Side-chain substitutions in a minibinder against a PadR family regulator

The site on this PadR family transcriptional regulator from Flavobacteriaceae posed a mixed chemical problem. Its helices presented a largely nonpolar surface of methionine, isoleucine, leucine and tyrosine, while the adjoining strands carried lysines and arginines. A binder had to cover the first region without stranding polar groups, and also accommodate the positive charge of the second.

Target sequence: MQTKKEFLSGTLTTIILSLLKEQGKMYGYEICQLTKKRTNNEIVLTMGAIYPALHKLEKKGYICSSKAEFNGRMRKYYSLNPESSPEIKDQIESLLHFSNHLISILQPAINPNK

Starting design, an 85-residue minibinder: SDNANYSEEEVEEIYDLAAFMAPFLYGMGKTDEEIAREIAQMMKEQGVLSKKMIDRAMKKAKEEGDKGLYDVLQIVKELRKEYLQ

Predicted complex (target, then binder):
């Protein structure tokens, strides 16, 4: 029910920030596609998951959106707000640090005697 | 004025979500009708699938120059009749 969404909601904004830092700018569906590709189809983001995260990041001033025309239609792409660069770096580094701690706790439980 | 059923904030939230959904679904290869059905379902789940909200979102699409979203929202307006039973 809520376990998968609850797990991802805590990390999704940082995933978005990391991909935008790497790629420069991305359309919303491209963020979902790259996440899926990078995780061997293990993390599949839906519109329902990614839209609130993008909205939250934009309200916080961490990302900006702009419109571009593609095949006669307007598309919205996202990029990092350079004025929030220190906060973004801190958020990415904090999650990475926390993830390393989780690995230290979890890995002994997963890797018993072979 | 405050006599409107929907505040500007409510309209903006629905418009922004529709403006996100349309290009997202278009990038996935969906047709305008398929996109409109997804938007109609979203609006129904939010309790705002009404002619008034659709017209407000269409006005915003026109002001923003998003003809593609405007056209999709016209289809949503026609589809609304199916949701009325």
């Amino acid at each position: 029910m809520q376990t998968k969404k609850e797990f991802l909601s805590g990390t999704l904004t940082t995933i978005i920030l990391s991909l935008l830092k790497e790629q420069g700018k991305m359309y919303g569906y491209e963020i979902c596609q790259l996440t899926k590709k990078r995780t061997n189809n293990e993390i599949v983001l839906t519109m329902g998951a990614i839209y609130p995260a993008l909205h939250k990041l934009e309200k916080k001033g961490y990302i900006c959106s702009s419109k571009a025309e593609f095949n006669g239609r307007m598309r919205k792409y996202y990029s990092l707000n350079p004025e929030s660069s220190p906060e973004i770096k801190d958020q990415i580094e904090s999650l990475l640090h926390f993830s390393n701690h989780l690995i230290s706790i979890l890995q002994p439980a997963i890797n018993p005697n072979k | 004025s405050d006599n409107a059923n929907y505040s500007e904030e409510e309209v903006e939230e629905i418009y922004d979500l529709a403006a996100f959904m349309a290009p997202f679904l278009y990038g996935m290869g969906k047709t305008d009708e398929e996109i409109a059905r997804e938007i109609a379902q979203m609006m129904k789940e939010q309790g705002v699938l009404s002619k008034k909200m659709i017209d407000r979102a269409m006005k915003k699409a026109k002001e923003e120059g998003d003809k593609g979203l405007y056209d999709v929202l016209q289809i949503v307006k026609e589809l609304r009749k199916e949701y009325l039973q």

All structures and binding effects described here were computed, and none was measured.

In the starting model, the binder's first helix laid Leu17, Phe20, Met21, Phe24 and Leu25 against the target's helices, while Pro23 and Tyr26 rested on the target's Arg75 and Arg73, respectively. Binder Asp32 and Glu64 formed salt bridges with target Arg73 and Lys67, and binder Asp66 lay against target Met74. Substitutions always refer to the binder. Each trial was built on and compared with the running best, initially the starting design.

Trial 1. L17S with D66E underperformed in silico, and the starting design was retained. Leu17, in the first helix, had covered target Tyr51, and Asp66, in a loop, had lain against target Met74. The variant could not be placed on the target with confidence, so its contacts were unknown. Serine offers little nonpolar surface and glutamate moves the charge farther from the backbone, but the effects of the two changes could not be separated.

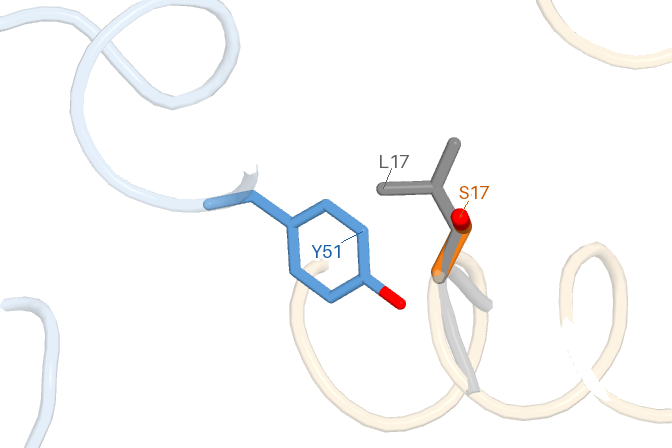
L17S near target Tyr51, with the variant laid onto the earlier design's pose; in close-ups the old side chain is gray, the new one orange and target residues blue. Each close-up shows one of several predicted models, with close polar atoms joined by dashes; the text counts only contacts that most of the models share.

Trial 2. F20W was predicted to be deleterious and was not kept. Phe20, in the first helix, had nestled among the target's Met47, Ile50, Tyr51 and Leu54. No reliable binding arrangement emerged with tryptophan. Its indole is also aromatic, but is larger and carries a polar NH, and it may have been a poor fit for this nonpolar surface.

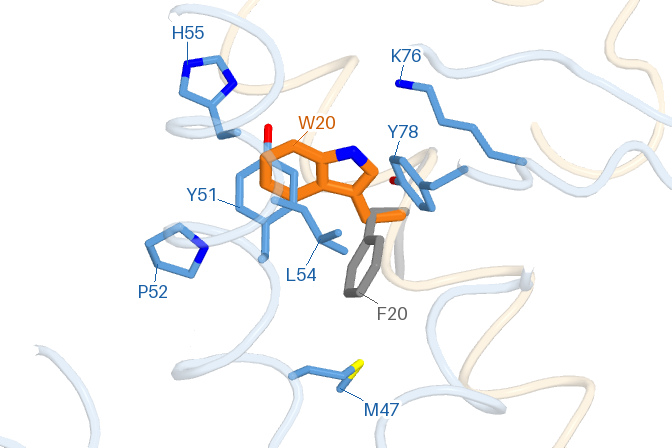
F20W laid onto the earlier design's pose, with target Met47, Tyr51, Leu54 and His55 among the residues drawn.

Trial 3. L17Q left predicted binding about the same, and leucine stayed. Glutamine lay against target Tyr51 as leucine had. Its methylene groups presumably supplied enough surface for the ring, suggesting that this position did not require a wholly nonpolar side chain.

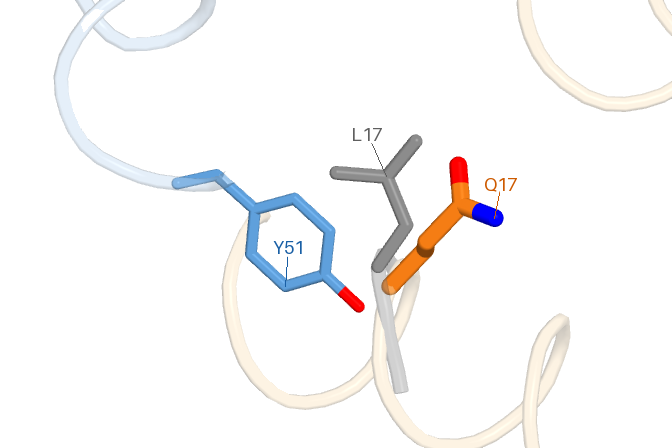
L17Q beside target Tyr51.

Trial 4. I35Q was predicted to boost binding and became the running best. Ile35, in the second helix, had made no persistent contact with the target, and glutamine only grazed target Arg73. Elsewhere, binder Asp66 gained a hydrogen bond to the backbone of target Met74, and binder Gly68 formed a backbone-to-backbone hydrogen bond with target Gly72. An amide is a more compatible neighbor for arginine than a hydrocarbon is, and it may have let this side of the binder settle against the target's strand and loop.

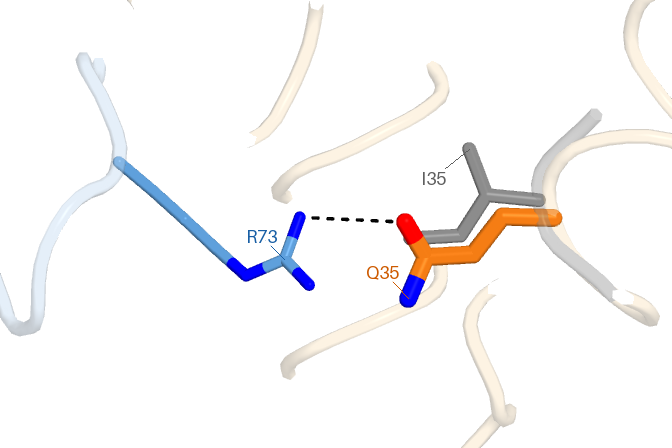
I35Q beside target Arg73.

Trial 5. A19E with T31S outperformed the running best in silico, and both were carried forward. Ala19, in the first helix, had lacked a lasting contact, whereas glutamate reached target Lys67, lying along it and forming a salt bridge. Loop position 31 had no stable contact as either threonine or serine. The new charge pair was the more evident explanation, although neither substitution was tested alone.

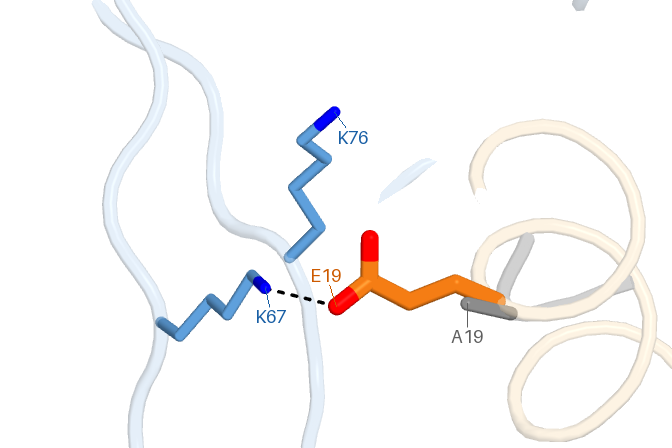
A19E with target Lys67 and Lys76.

Trial 6. F20I with F24L was predicted to diminish binding sharply, and the pair was discarded. Ile20 kept target Tyr51 and touched His55, but lost phenylalanine's contacts with Gly28, Met47, Ile50 and Leu54. One helical turn along, Leu24 retained target Gly28 and Met47 and picked up Leu54, while giving up Tyr29 and Cys32. The backbone of binder Gly27 also lost its hydrogen bond to target Tyr29. New contacts from binder Glu13 and Asp16 to target His55, and from Glu19 to target Lys76, did not compensate. The smaller aliphatic side chains probably could not reproduce the broad coverage of the rings, though the share of each was unresolved.

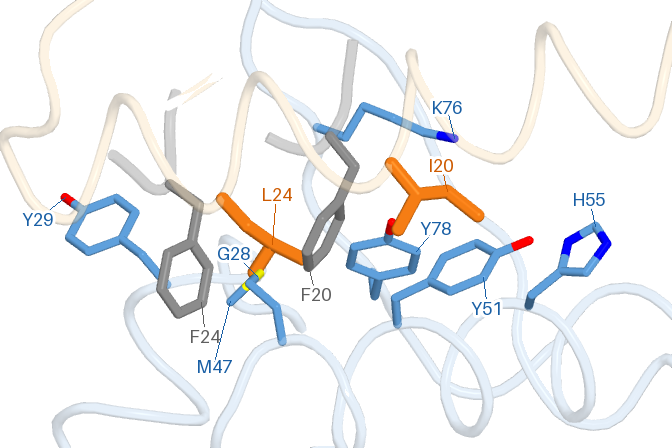
F20I and F24L, with target Gly28, Tyr29, Met47, Tyr51 and His55 among the residues drawn.

Trial 7. D16N with Y26W, both in the first helix, was predicted to be neutral, leaving the running best in place. Asp16 had formed a hydrogen bond with target Tyr51 and a salt bridge with target Lys76, while uncharged asparagine merely brushed Tyr51. Tryptophan extended the contact of position 26 from target Arg73 to Phe70 and Asn71. New salt bridges joined binder Glu19 to target Lys76 and binder Asp66 to target Lys67. These gains may have offset the losses at position 16.

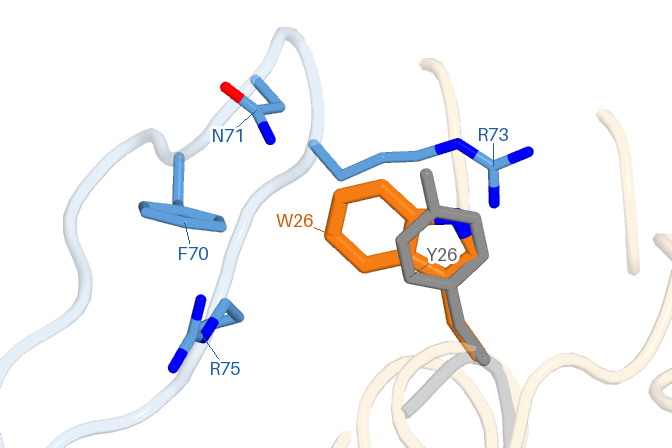
Y26W with target Phe70, Asn71, Arg73 and Arg75.

Trial 8. E13K with D16N made no appreciable difference in silico and was not adopted. Glu13, in the first helix, had only skimmed target Tyr51, and lysine made no consistent contact. Asn16 again gave up the hydrogen bond and salt bridge of aspartate, and the same replacement bridges appeared from binder Glu19 and Asp66. Their recurrence suggested that other acidic residues could take over when position 16 lost its charge.

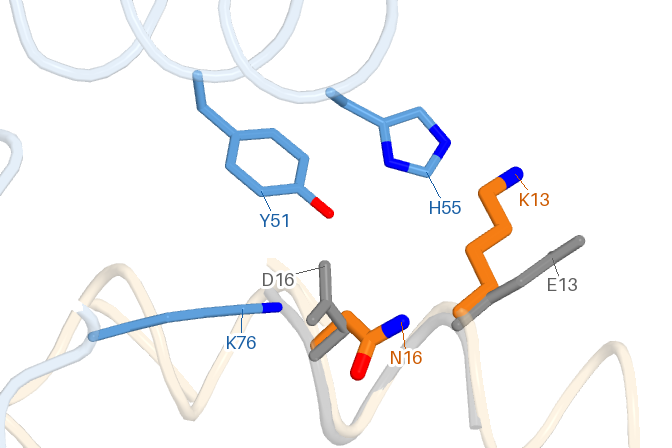
D16N and E13K with target Tyr51, His55 and Lys76.

Trial 9. D32W was predicted to diminish binding, so aspartate was retained. In the second helix, Asp32 had formed a salt bridge with target Arg73, which tryptophan scarcely reached. Although an indole can stack on arginine, this one apparently offered too little to replace the charge pair, even with a new hydrogen bond from binder Gln35 to Arg73.

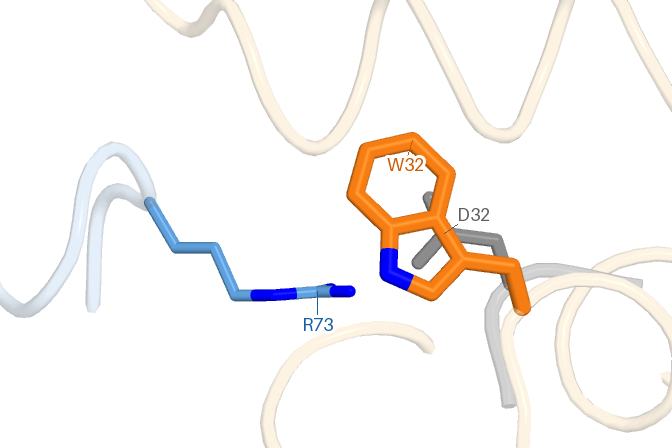
D32W beside target Arg73.

Trial 10. F20H underperformed by a wide margin in silico and was dropped. Phenylalanine's contacts with target Gly28, Met47, Ile50, Tyr51 and Leu54 gave way to a model with no dependable placement. Histidine is a flat ring too, but it is smaller, and its nitrogens are costly to bury without partners. Together with the tryptophan result, this implied that aromaticity alone was insufficient here.

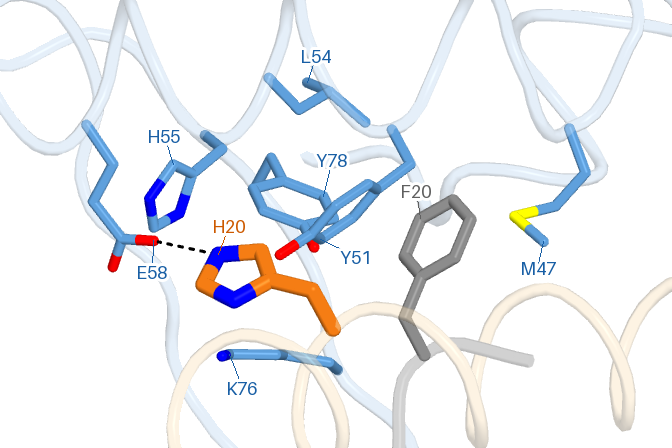
F20H, with target Met47, Tyr51, Leu54 and His55 among the residues drawn.

Trial 11. Q35I was predicted to be strongly deleterious, and glutamine remained. Restoring the original isoleucine removed a slight contact with target Arg73 and put nothing in its place. The direction agreed with trial 4, but so small a change in contacts did not explain the size of the effect.

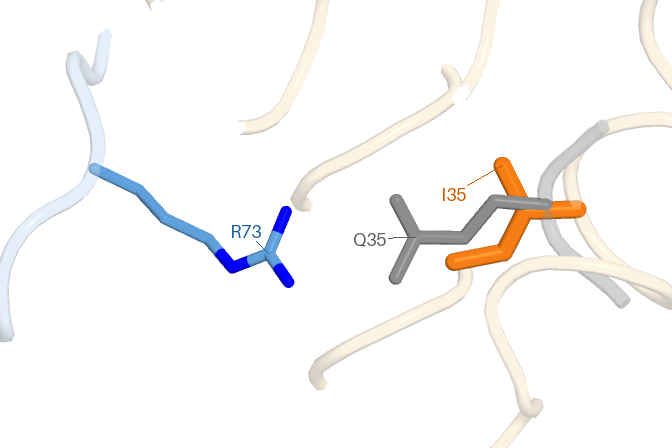
Q35I beside target Arg73.

Trial 12. P23D was predicted to be beneficial and entered the running best. Pro23, in the first helix, had made only glancing contact with target Tyr27, Met74 and Arg75. Aspartate lay against Tyr27 and Arg75 and formed a salt bridge with the latter. Binder Tyr26 gained contact with target Phe70 and a hydrogen bond to Asn71, and binder Gln35 gained a hydrogen bond to target Arg73, although the bond from binder Gly27 to target Tyr29 was lost. Charge pairing plausibly drove the gain, and replacing proline, which lacks a backbone NH, may also have eased the helix.

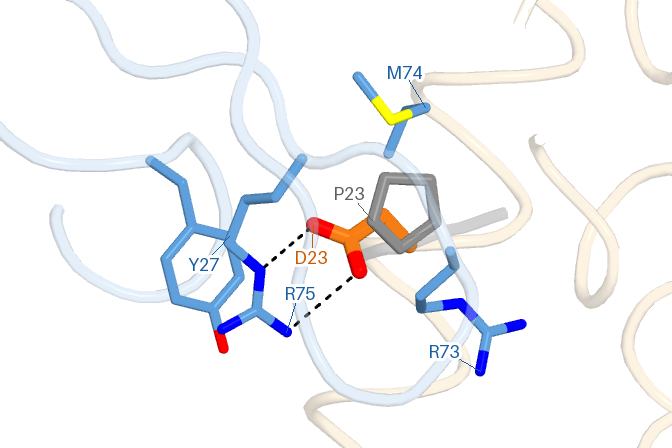
P23D with target Tyr27, Arg73, Met74 and Arg75.

Trial 13. F20D was predicted to cause a large loss of binding and was not retained. Aspartate touched target Tyr51 and formed a hydrogen bond with His55, but abandoned Gly28, Met47, Ile50 and Leu54. Binder Glu19 also lost its packing against target Lys67, and binder Tyr26 its contacts with target Phe70 and Asn71. A short, charged side chain probably left the nonpolar patch poorly covered and disturbed the neighboring interface.

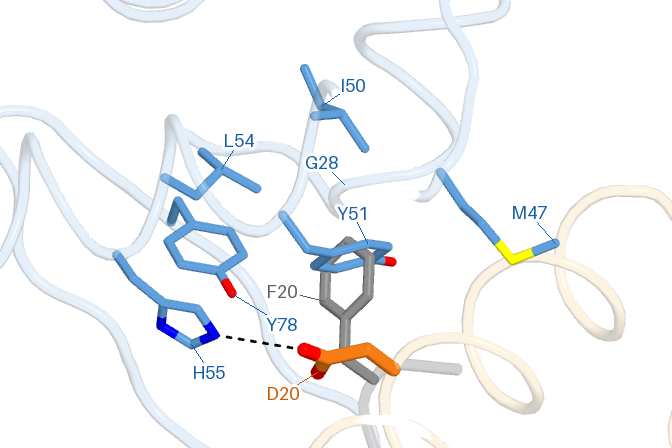
F20D, with target Gly28, Met47, Ile50, Tyr51, Leu54 and His55 among the residues drawn.

Trial 14. M28Q had essentially no predicted effect, and methionine was kept. Both side chains, in the first helix, rested on target Tyr29, and binder Phe24 added a contact with target Ile50 in the variant. Glutamine resembles methionine in length and flexibility, which may have mattered more here than polarity.

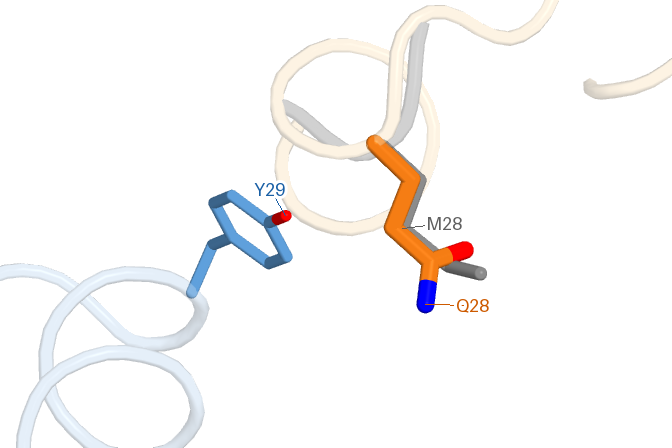
M28Q beside target Tyr29.

Trial 15. L17V performed on a par with the running best in silico and was not carried forward. The shorter, branched valine still met target Tyr51, and binder Phe24 again reached target Ile50. As with glutamine, preserving some contact with the tyrosine ring appeared to suffice.

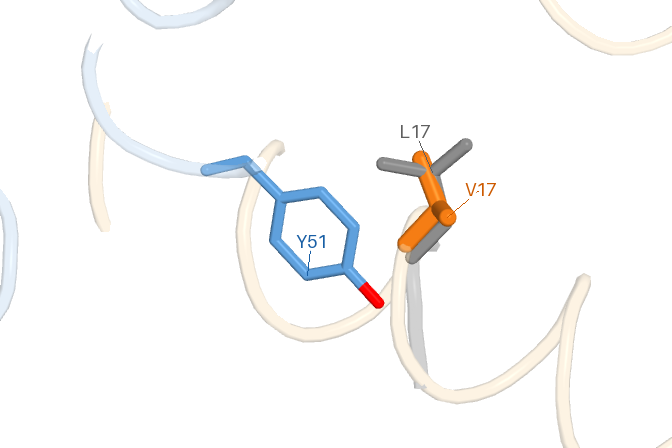
L17V beside target Tyr51.

Trial 16. G68A was predicted to be neutral, so glycine stayed. Alanine, in the fourth helix, preserved the backbone hydrogen bond with target Gly72 and added a contact with Arg73. Binder Phe24 gained target Ile50, but Tyr26 lost target Phe70 and Gln35 lost its hydrogen bond to target Arg73. The methyl group seemed to be accommodated through an exchange of contacts with no net benefit.

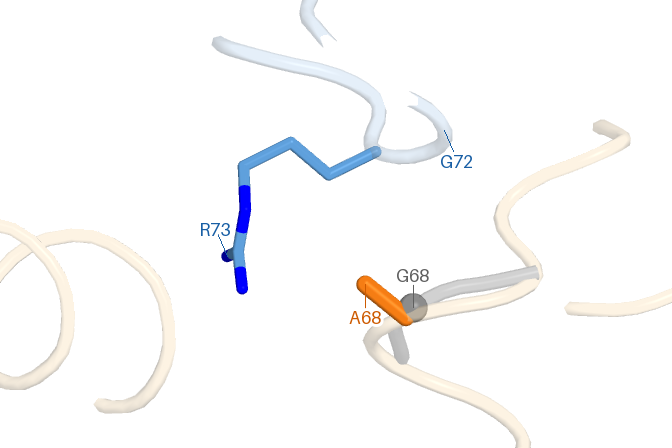
G68A with target Gly72 and Arg73.

The best design overall came from trial 12 and carried A19E, P23D, T31S and I35Q. It far outperformed the starting design in silico, and its interface was modelled with confidence.

Final design: SDNANYSEEEVEEIYDLAEFMADFLYGMGKSDEEQAREIAQMMKEQGVLSKKMIDRAMKKAKEEGDKGLYDVLQIVKELRKEYLQ

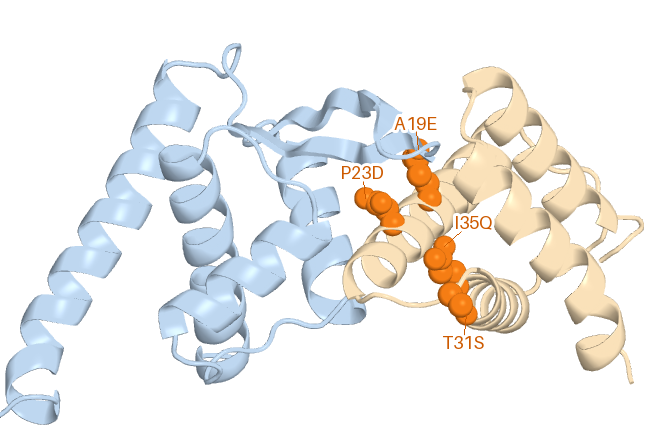
The whole final complex, with the target pale blue, the binder pale orange and the side chains that differ from the start as orange spheres.

For this target, the predictions favored a nonpolar core bordered by acidic and polar groups. The core centered on binder Phe20, against target Gly28, Met47, Ile50, Tyr51 and Leu54, and on Phe24, against target Gly28, Tyr29, Cys32 and Met47. Binder Met21 and Leu25 further covered Met47. Larger, more polar or charged replacements for Phe20 were disfavored, as was making both rings aliphatic. Binder position 17 tolerated leucine, valine or glutamine against target Tyr51, and position 28 accepted methionine or glutamine against target Tyr29.

Along the basic strands, the predictions favored Asp23 facing target Arg75, glutamine rather than isoleucine at position 35 near target Arg73, and Glu19 (introduced together with Ser31) joining Glu64 at target Lys67. Binder Tyr26 lay across target Phe70 and Arg73 and bonded to Asn71, while binder residues 66 to 68 formed hydrogen bonds with the backbone of target Met74 and Gly72. Replacing Asp32 with tryptophan was disfavored, although its salt bridge was not among the final model's contacts, and so was combining Ser17 with Glu66. Added bulk at positions 26 and 68 brought no predicted gain in the variants tried.